Mutating a helical minibinder against a DUF4376 domain-containing protein

The target is a DUF4376 domain-containing protein, or possibly one domain of it. Its site is a helical surface where nonpolar residues such as L99, I100, W145 and F149 lie among charged ones, including E96, K107, E110, E146 and R153.

Target sequence: MYYLIKNDTLVDQSEIESDLLLISENGMFITDSWPPTGKKFENGNWREKTISEKTEDGEISLENRRLILKTEILNFLSMKLEQGVQFHGFNFQAREEDLIRMSLAIKKIELGGSWSGFWRDSVNQWRELTSEQLNELALTAGNFWETCFRKSRTLIDELPSKNKTQLANYNIQAAWDAIN

Starting binder: SSEEIKAAASELLADLRAELERKREERRDSGGLSEEEREELARSIRKLEFMVRIAERILERMDQEEQ

Predicted complex (target, then binder):
Amino acid sequence: MYYLIKNDTLVDQSEIESDLLLISENGMFITDSWPPTGKKFENGNWREKTISEKTEDGEISLENRRLILKTEILNFLSMKLEQGVQFHGFNFQAREEDLIRMSLAIKKIELGGSWSGFWRDSVNQWRELTSEQLNELALTAGNFWETCFRKSRTLIDELPSKNKTQLANYNIQAAWDAIN
Amino acid sequence: SSEEIKAAASELLADLRAELERKREERRDSGGLSEEEREELARSIRKLEFMVRIAERILERMDQEEQ
Repeated sequence: MYYLIKNDTLVDQSEIESDLLLISENGMFITDSWPPTGKKFENGNWREKTISEKTEDGEISLENRRLILKTEILNFLSMKLEQGVQFHGFNFQAREEDLIRMSLAIKKIELGGSWSGFWRDSVNQWRELTSEQLNELALTAGNFWETCFRKSRTLIDELPSKNKTQLANYNIQAAWDAIN
Repeated sequence: SSEEIKAAASELLADLRAELERKREERRDSGGLSEEEREELARSIRKLEFMVRIAERILERMDQEEQ
């Protein structure tokens, strides 16, 4: 099928391209692809389709949609770990590197080493903590990290069982909050 | 970086496992320890067990993100 177009408007169409050439004028062009890929006509204008719309229409494969969602879930996990935990009126990040640093400091103290007395909060301010408070922070942050990791794996592992509509309209925040 | 975190977690895990095994052996041979010393040893073992678990989970996440 061939399409004769002028000013983003379909003028005519034919199985035979030469029939359209006969009626073509200045400002017209012939294409074998209409309407425009990845766009939707709405309220008199063309706009880009959303990821949800492309998924429902089959323009994004379900495998590609699952990969996009996996990446977004992992980004959501990273955001949660950066937000971290409340501890003694301050907020502390619970990223992997934070937990590793807490563990190294605790191990040093257990071996008879010194404790600086300070830990950096999520807004880059030094907070005074006792060694016992550091132990408590590490427990709090570590438990939070484990919960977040488990939630992220639960969401990722469920993606293969989701149908097209579920994947197209997937809400990460809602799915995350639904896990105990 | 992800590789730096994985290397740091691997090294930490090895060190923590070695220390945990040493503490568990001390507990098995604890006949010469006071009640207070035994309680402190038990607390140290629980802290090490927690830190080992966290390091193992961190490595599990790093391996899964490589998939």

The binder has 67 residues and meets the site with two helices. Below, residues numbered 70 or higher belong to the target, and the rest to the binder. All structures and changes in binding come from computation, not experiment. Each variant is made from, and compared with, the best design so far, called the incumbent.

D15→E scores below the starting design. In the first helix, D15 forms a salt bridge with target K107. The longer glutamate keeps that bridge and also packs against the lysine, but binder Q64 loses contact with F149. That distant loss may reflect a small shift of the binder, and the aspartate stays.

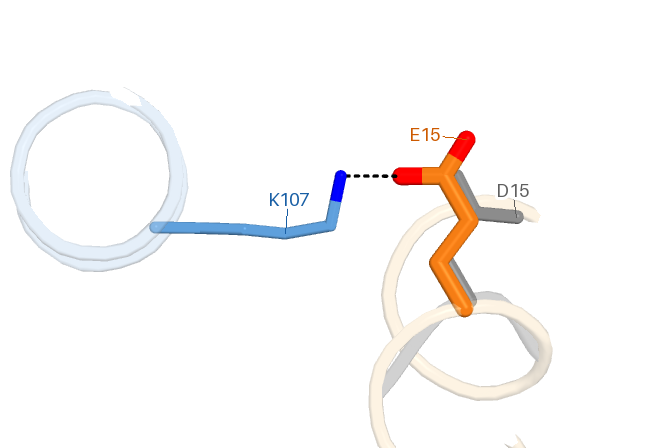
D15→E beside target K107, with the old side chain in gray, the new one in orange and target residues in blue. Dashes in these pictures mark polar contacts in a single prediction; some don't hold up in repeat predictions, and the text doesn't count them.

R57→P is predicted to destabilize the complex greatly. R57 lies in the second helix against W145, and the variant cannot be placed reliably on the target. Proline has no backbone amide hydrogen and tends to kink helices, so this one is probably distorted.

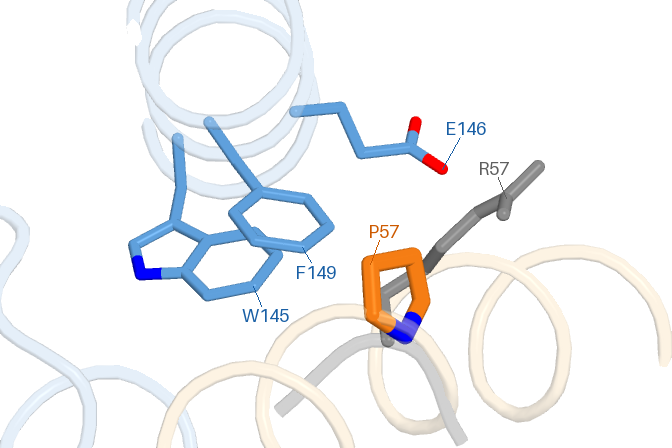
R57→P, laid onto the earlier design's pose, near target W145, E146 and F149.

R61→Y ranks far worse than the incumbent. This second-helix arginine does two jobs, packing against L77, E96, W145 and F149 while forming a salt bridge with E96. Tyrosine yields no dependable binding mode, plausibly because a rigid, neutral ring can neither follow the same path nor pair with the acid.

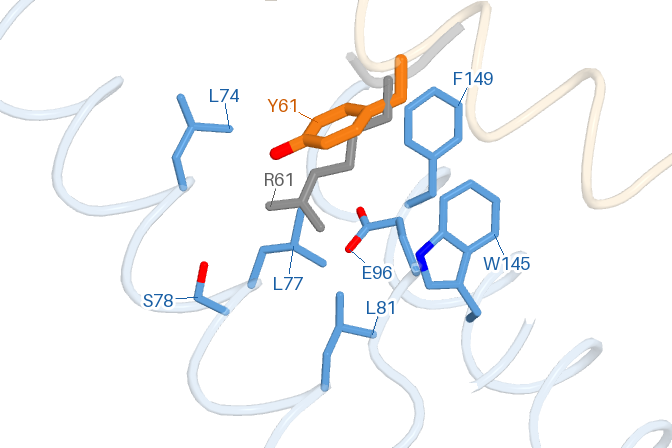
R61→Y among target L74, L77, S78, L81, E96, W145 and F149.

M62→F scores about level with the incumbent, which is kept. The methionine rests against E96, whereas the ring only grazes it. Binder R61 also loses L77, and Q64 loses F149, so these contacts seem to count for little here.

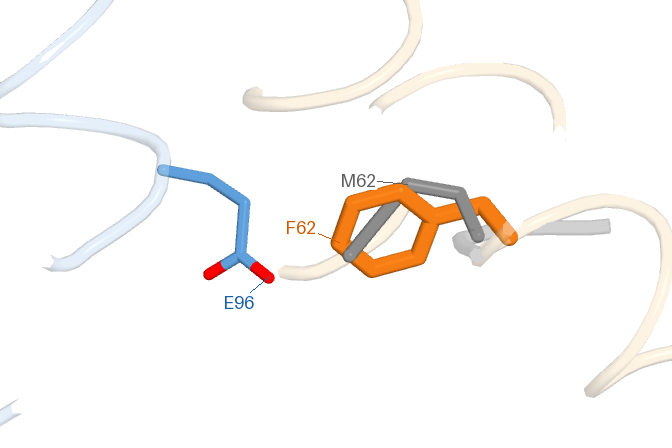
M62→F next to target E96.

I5→E is computed to be strongly unfavorable. Near the start of the first helix, I5 merely brushes E96, E97 and I100, yet the variant's placement becomes uncertain. Repulsion between the new carboxylate and the two target glutamates is a likely cause.

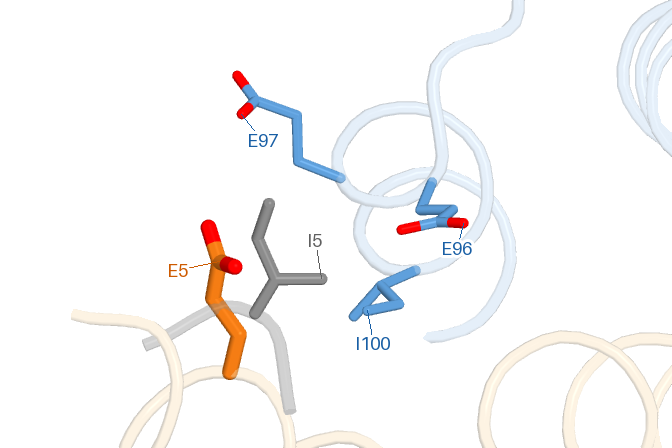
I5→E near target E96, E97 and I100.

L16→M scores far below the incumbent, and no convincing complex emerges. L16, also in the first helix, has no lasting contact with the target, so the contacts do not explain this result. The leucine may support the binder's own fold.

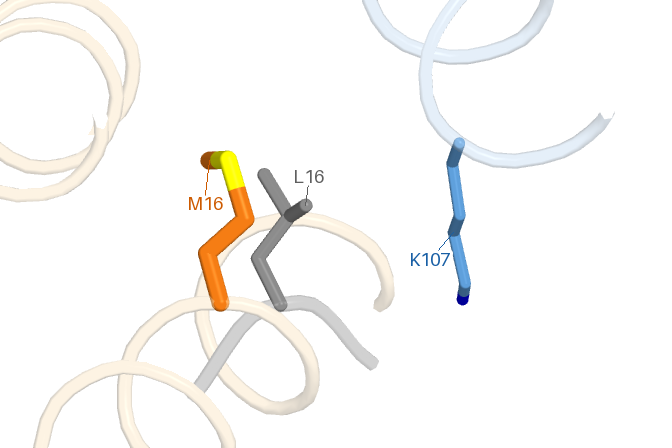
L16→M with target K107 nearby.

R61→N is predicted to destabilize the complex severely, leaving the binder without a reliable position. Asparagine is short and neutral, so it presumably cannot replace either the arginine's packing against W145 and F149 or its bridge to E96.

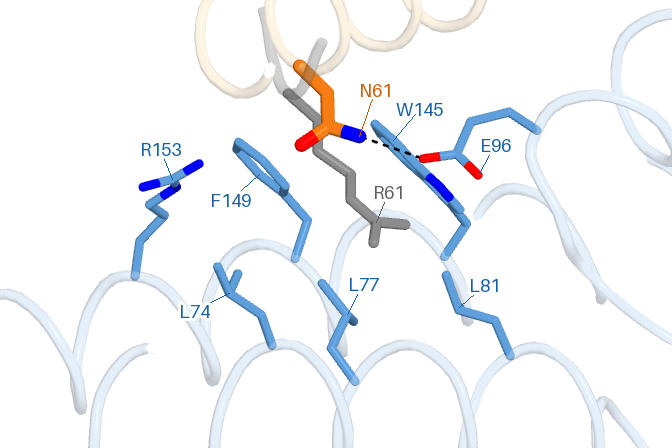
R61→N among target L74, L77, L81, E96, W145, F149 and R153.

M51→I ranks much worse. In the second helix, M51 packs against S103 and I106, and with isoleucine the model settles on no trustworthy arrangement. Both are hydrophobic, so shape probably matters: methionine is slender and flexible, while isoleucine branches next to the backbone.

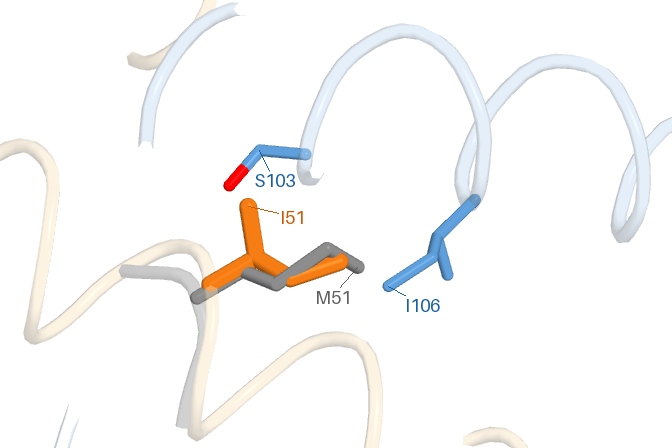
M51→I facing target S103 and I106.

Q64→L is predicted to stabilize the complex and becomes the incumbent. Near the end of the second helix, glutamine packs against F149 and R153 and hydrogen-bonds to the latter. Leucine gives up the bond but keeps both packing partners, and binder R57 gains a salt bridge with E146. A nonpolar side chain appears to suit the aromatic ring and the arginine's hydrocarbon stem.

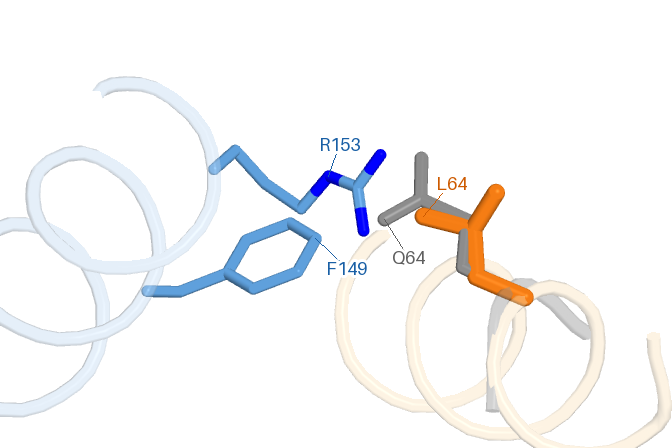
Q64→L against target F149 and R153.

R61→V is computed to be highly unfavorable against the new incumbent, and its docking is uncertain. Valine is hydrophobic, but it is uncharged and probably too short to span the space between L77, E96 and the target's aromatic rings.

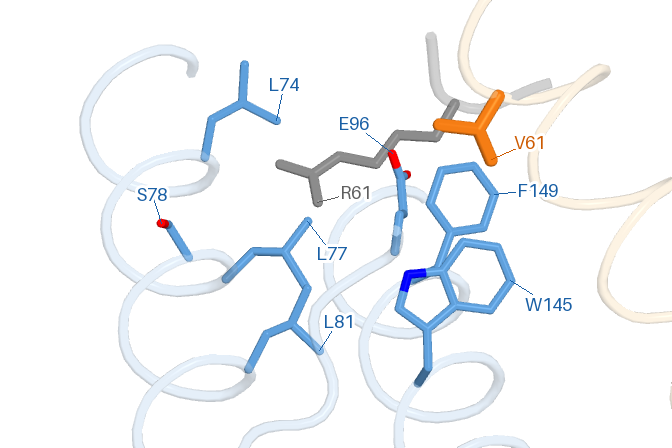
R61→V among target L74, L77, S78, L81, E96, W145 and F149.

L12→A scores far below the incumbent. L12 extends from the first helix onto the patch around I100 and S103, and alanine gives no credible binding mode. A lone methyl group likely leaves that patch poorly covered.

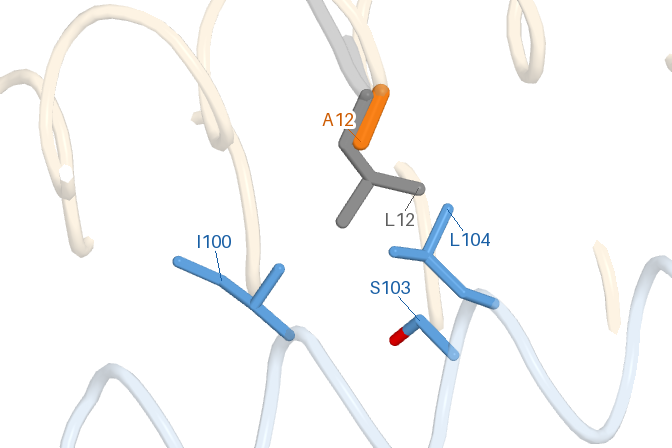
L12→A over target I100, S103 and L104.

L12→F ranks far worse as well, again without a dependable complex. The ring may be too bulky or too flat for the space by I100 and S103. With both a smaller and a larger residue faring badly, the position seems to need a close fit.

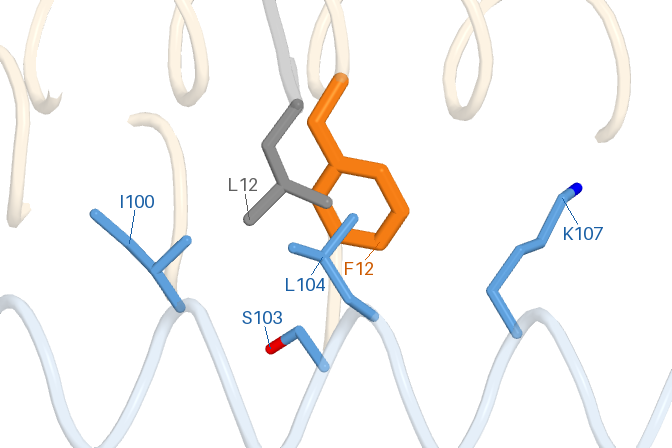
L12→F over target I100, S103, L104 and K107.

R57→G is computed to be favorable and is carried forward alongside L64. The arginine's packing on W145 and its bridge to E146 disappear, and glycine only skims W145 and F149. Elsewhere on the binder, I58 trades L99 for I100, M51 loses I106, R61 gains a hydrogen bond to the backbone of L74, and the backbone of L64 bonds to K70. Glycine usually weakens a helix, but removing a long side chain may let this one settle differently against the target. It also suggests that proline's problem lay in its backbone effects rather than the missing arginine.

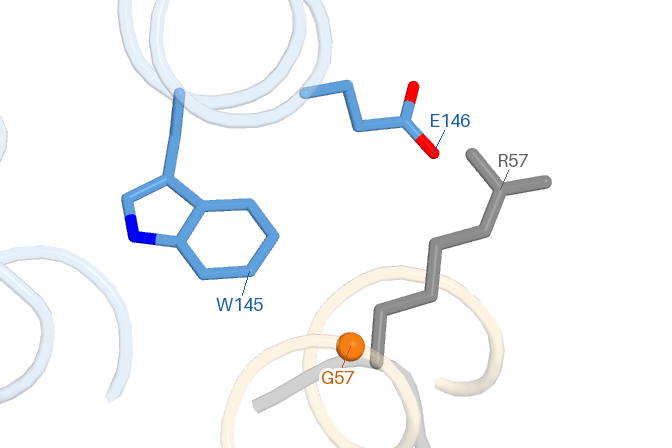
R57→G beside target W145 and E146.

R53→Y scores far below the new incumbent. In the second helix, R53 packs against E146 and forms a salt bridge with it, while the tyrosine variant finds no reliable placement. With R57 gone, R53 supplies the only bridge to that glutamate, and a neutral ring probably cannot stand in for it.

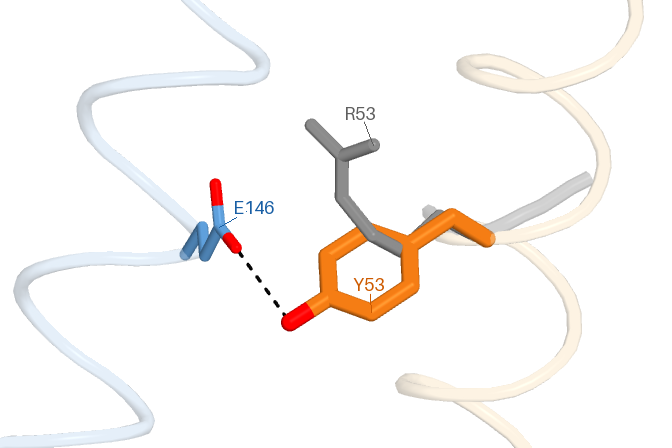
R53→Y facing target E146.

L64→E is predicted to destabilize the complex, so leucine remains. In the incumbent, L64 packs against K70, L74 and R153. Glutamate forms a salt bridge with R153 but loses the other two partners, including the backbone bond to K70, and R61 loses its bond to L74. As with glutamine, a polar link to R153 seems to be worth less than nonpolar packing.

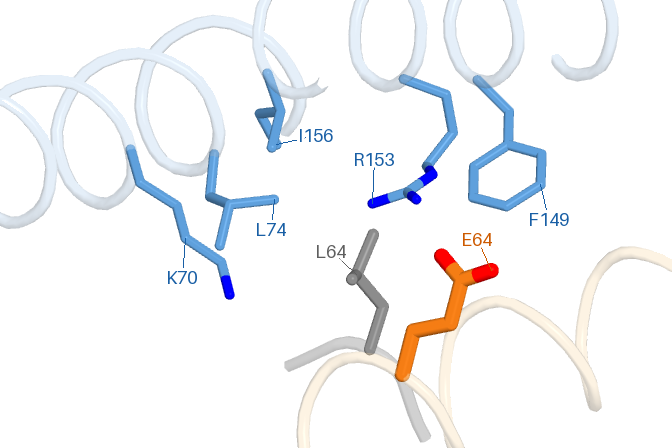
L64→E among target K70, L74, F149, R153 and I156.

E19→V ranks about the same as the incumbent and is not kept. In the first helix, E19 has no persistent target contact, whereas valine packs against K107 and L111. Binder I5 gains packing on E96, and K23 and S44 form hydrogen bonds with E110. However, R61 loses its bond to L74, and L64 lets go of K70. The gains and losses may simply cancel.

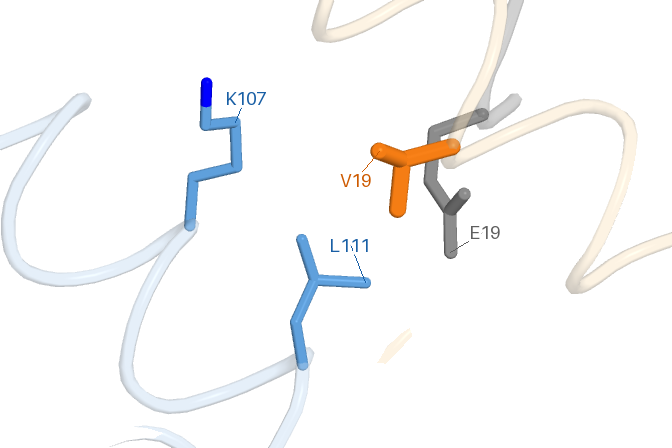
E19→V near target K107 and L111.

A7→Q is computed to be roughly neutral, and the alanine stays. Neither residue holds a contact with the target from this first-helix position, and both suit a helix, which probably explains the indifference.

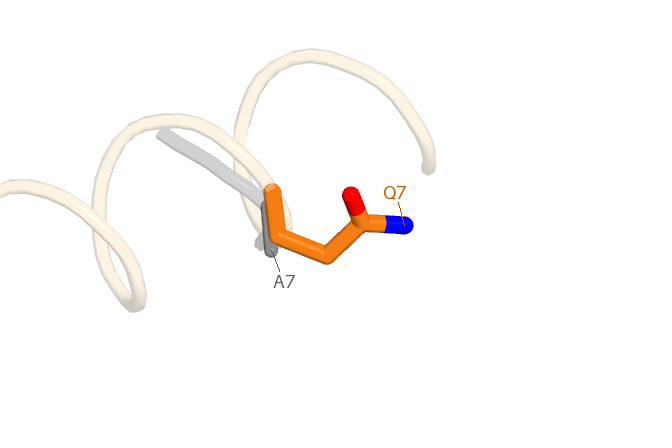
R61→K aside, this close-up shows only A7→Q, with no target residue near enough to be drawn.

R61→K scores about even with the incumbent, so arginine is retained. Lysine keeps the packing against L77, E96, W145 and F149 and the salt bridge to E96. It lacks the arginine's hydrogen bonds to S78 and the backbone of L74, and binder L64 loses contact with L74. Set beside tyrosine, asparagine and valine, this suggests that a long, flexible chain with a positive tip matters more than those hydrogen bonds.

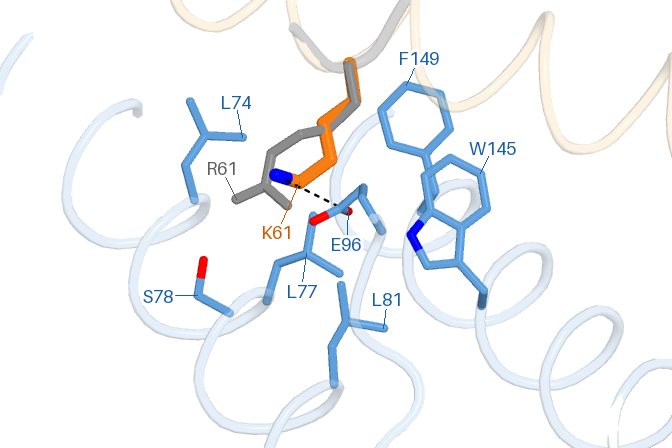
R61→K among target L74, L77, S78, L81, E96, W145 and F149.

The best design overall carries R57→G/Q64→L. It ranks far better than the starting binder, and its interface is predicted with confidence.

Final binder: SSEEIKAAASELLADLRAELERKREERRDSGGLSEEEREELARSIRKLEFMVRIAEGILERMDLEEQ

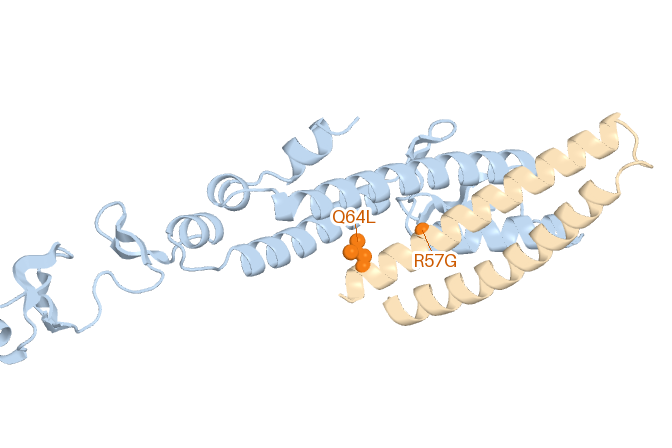
The whole final complex, with the target in pale blue, the binder in pale orange and the side chains that differ from the start as orange spheres.

Against this target, the predictions favor closely fitted nonpolar packing flanked by matched charges. On the binder, that means leucine at 12 over target I100 and S103, methionine at 51, and leucine rather than a polar residue at 64. Position 61 calls for arginine or lysine to pack against W145 and F149 and pair with E96. Arginine at 53 suits E146, aspartate at 15 suits K107, and glycine does best of the residues tried at 57. A8, F50, I54 and I58 add packing and K47 pairs with E110, though none of these was varied.

The predictions disfavor proline in the second helix, an acid at 5 near E96 and E97, a resized side chain at 12, early branching at 51, and neutral replacements at 53 or 61. L16 is best left alone despite making no lasting target contact, while positions 7, 19 and 62 tolerate the mutations tried without a predicted gain.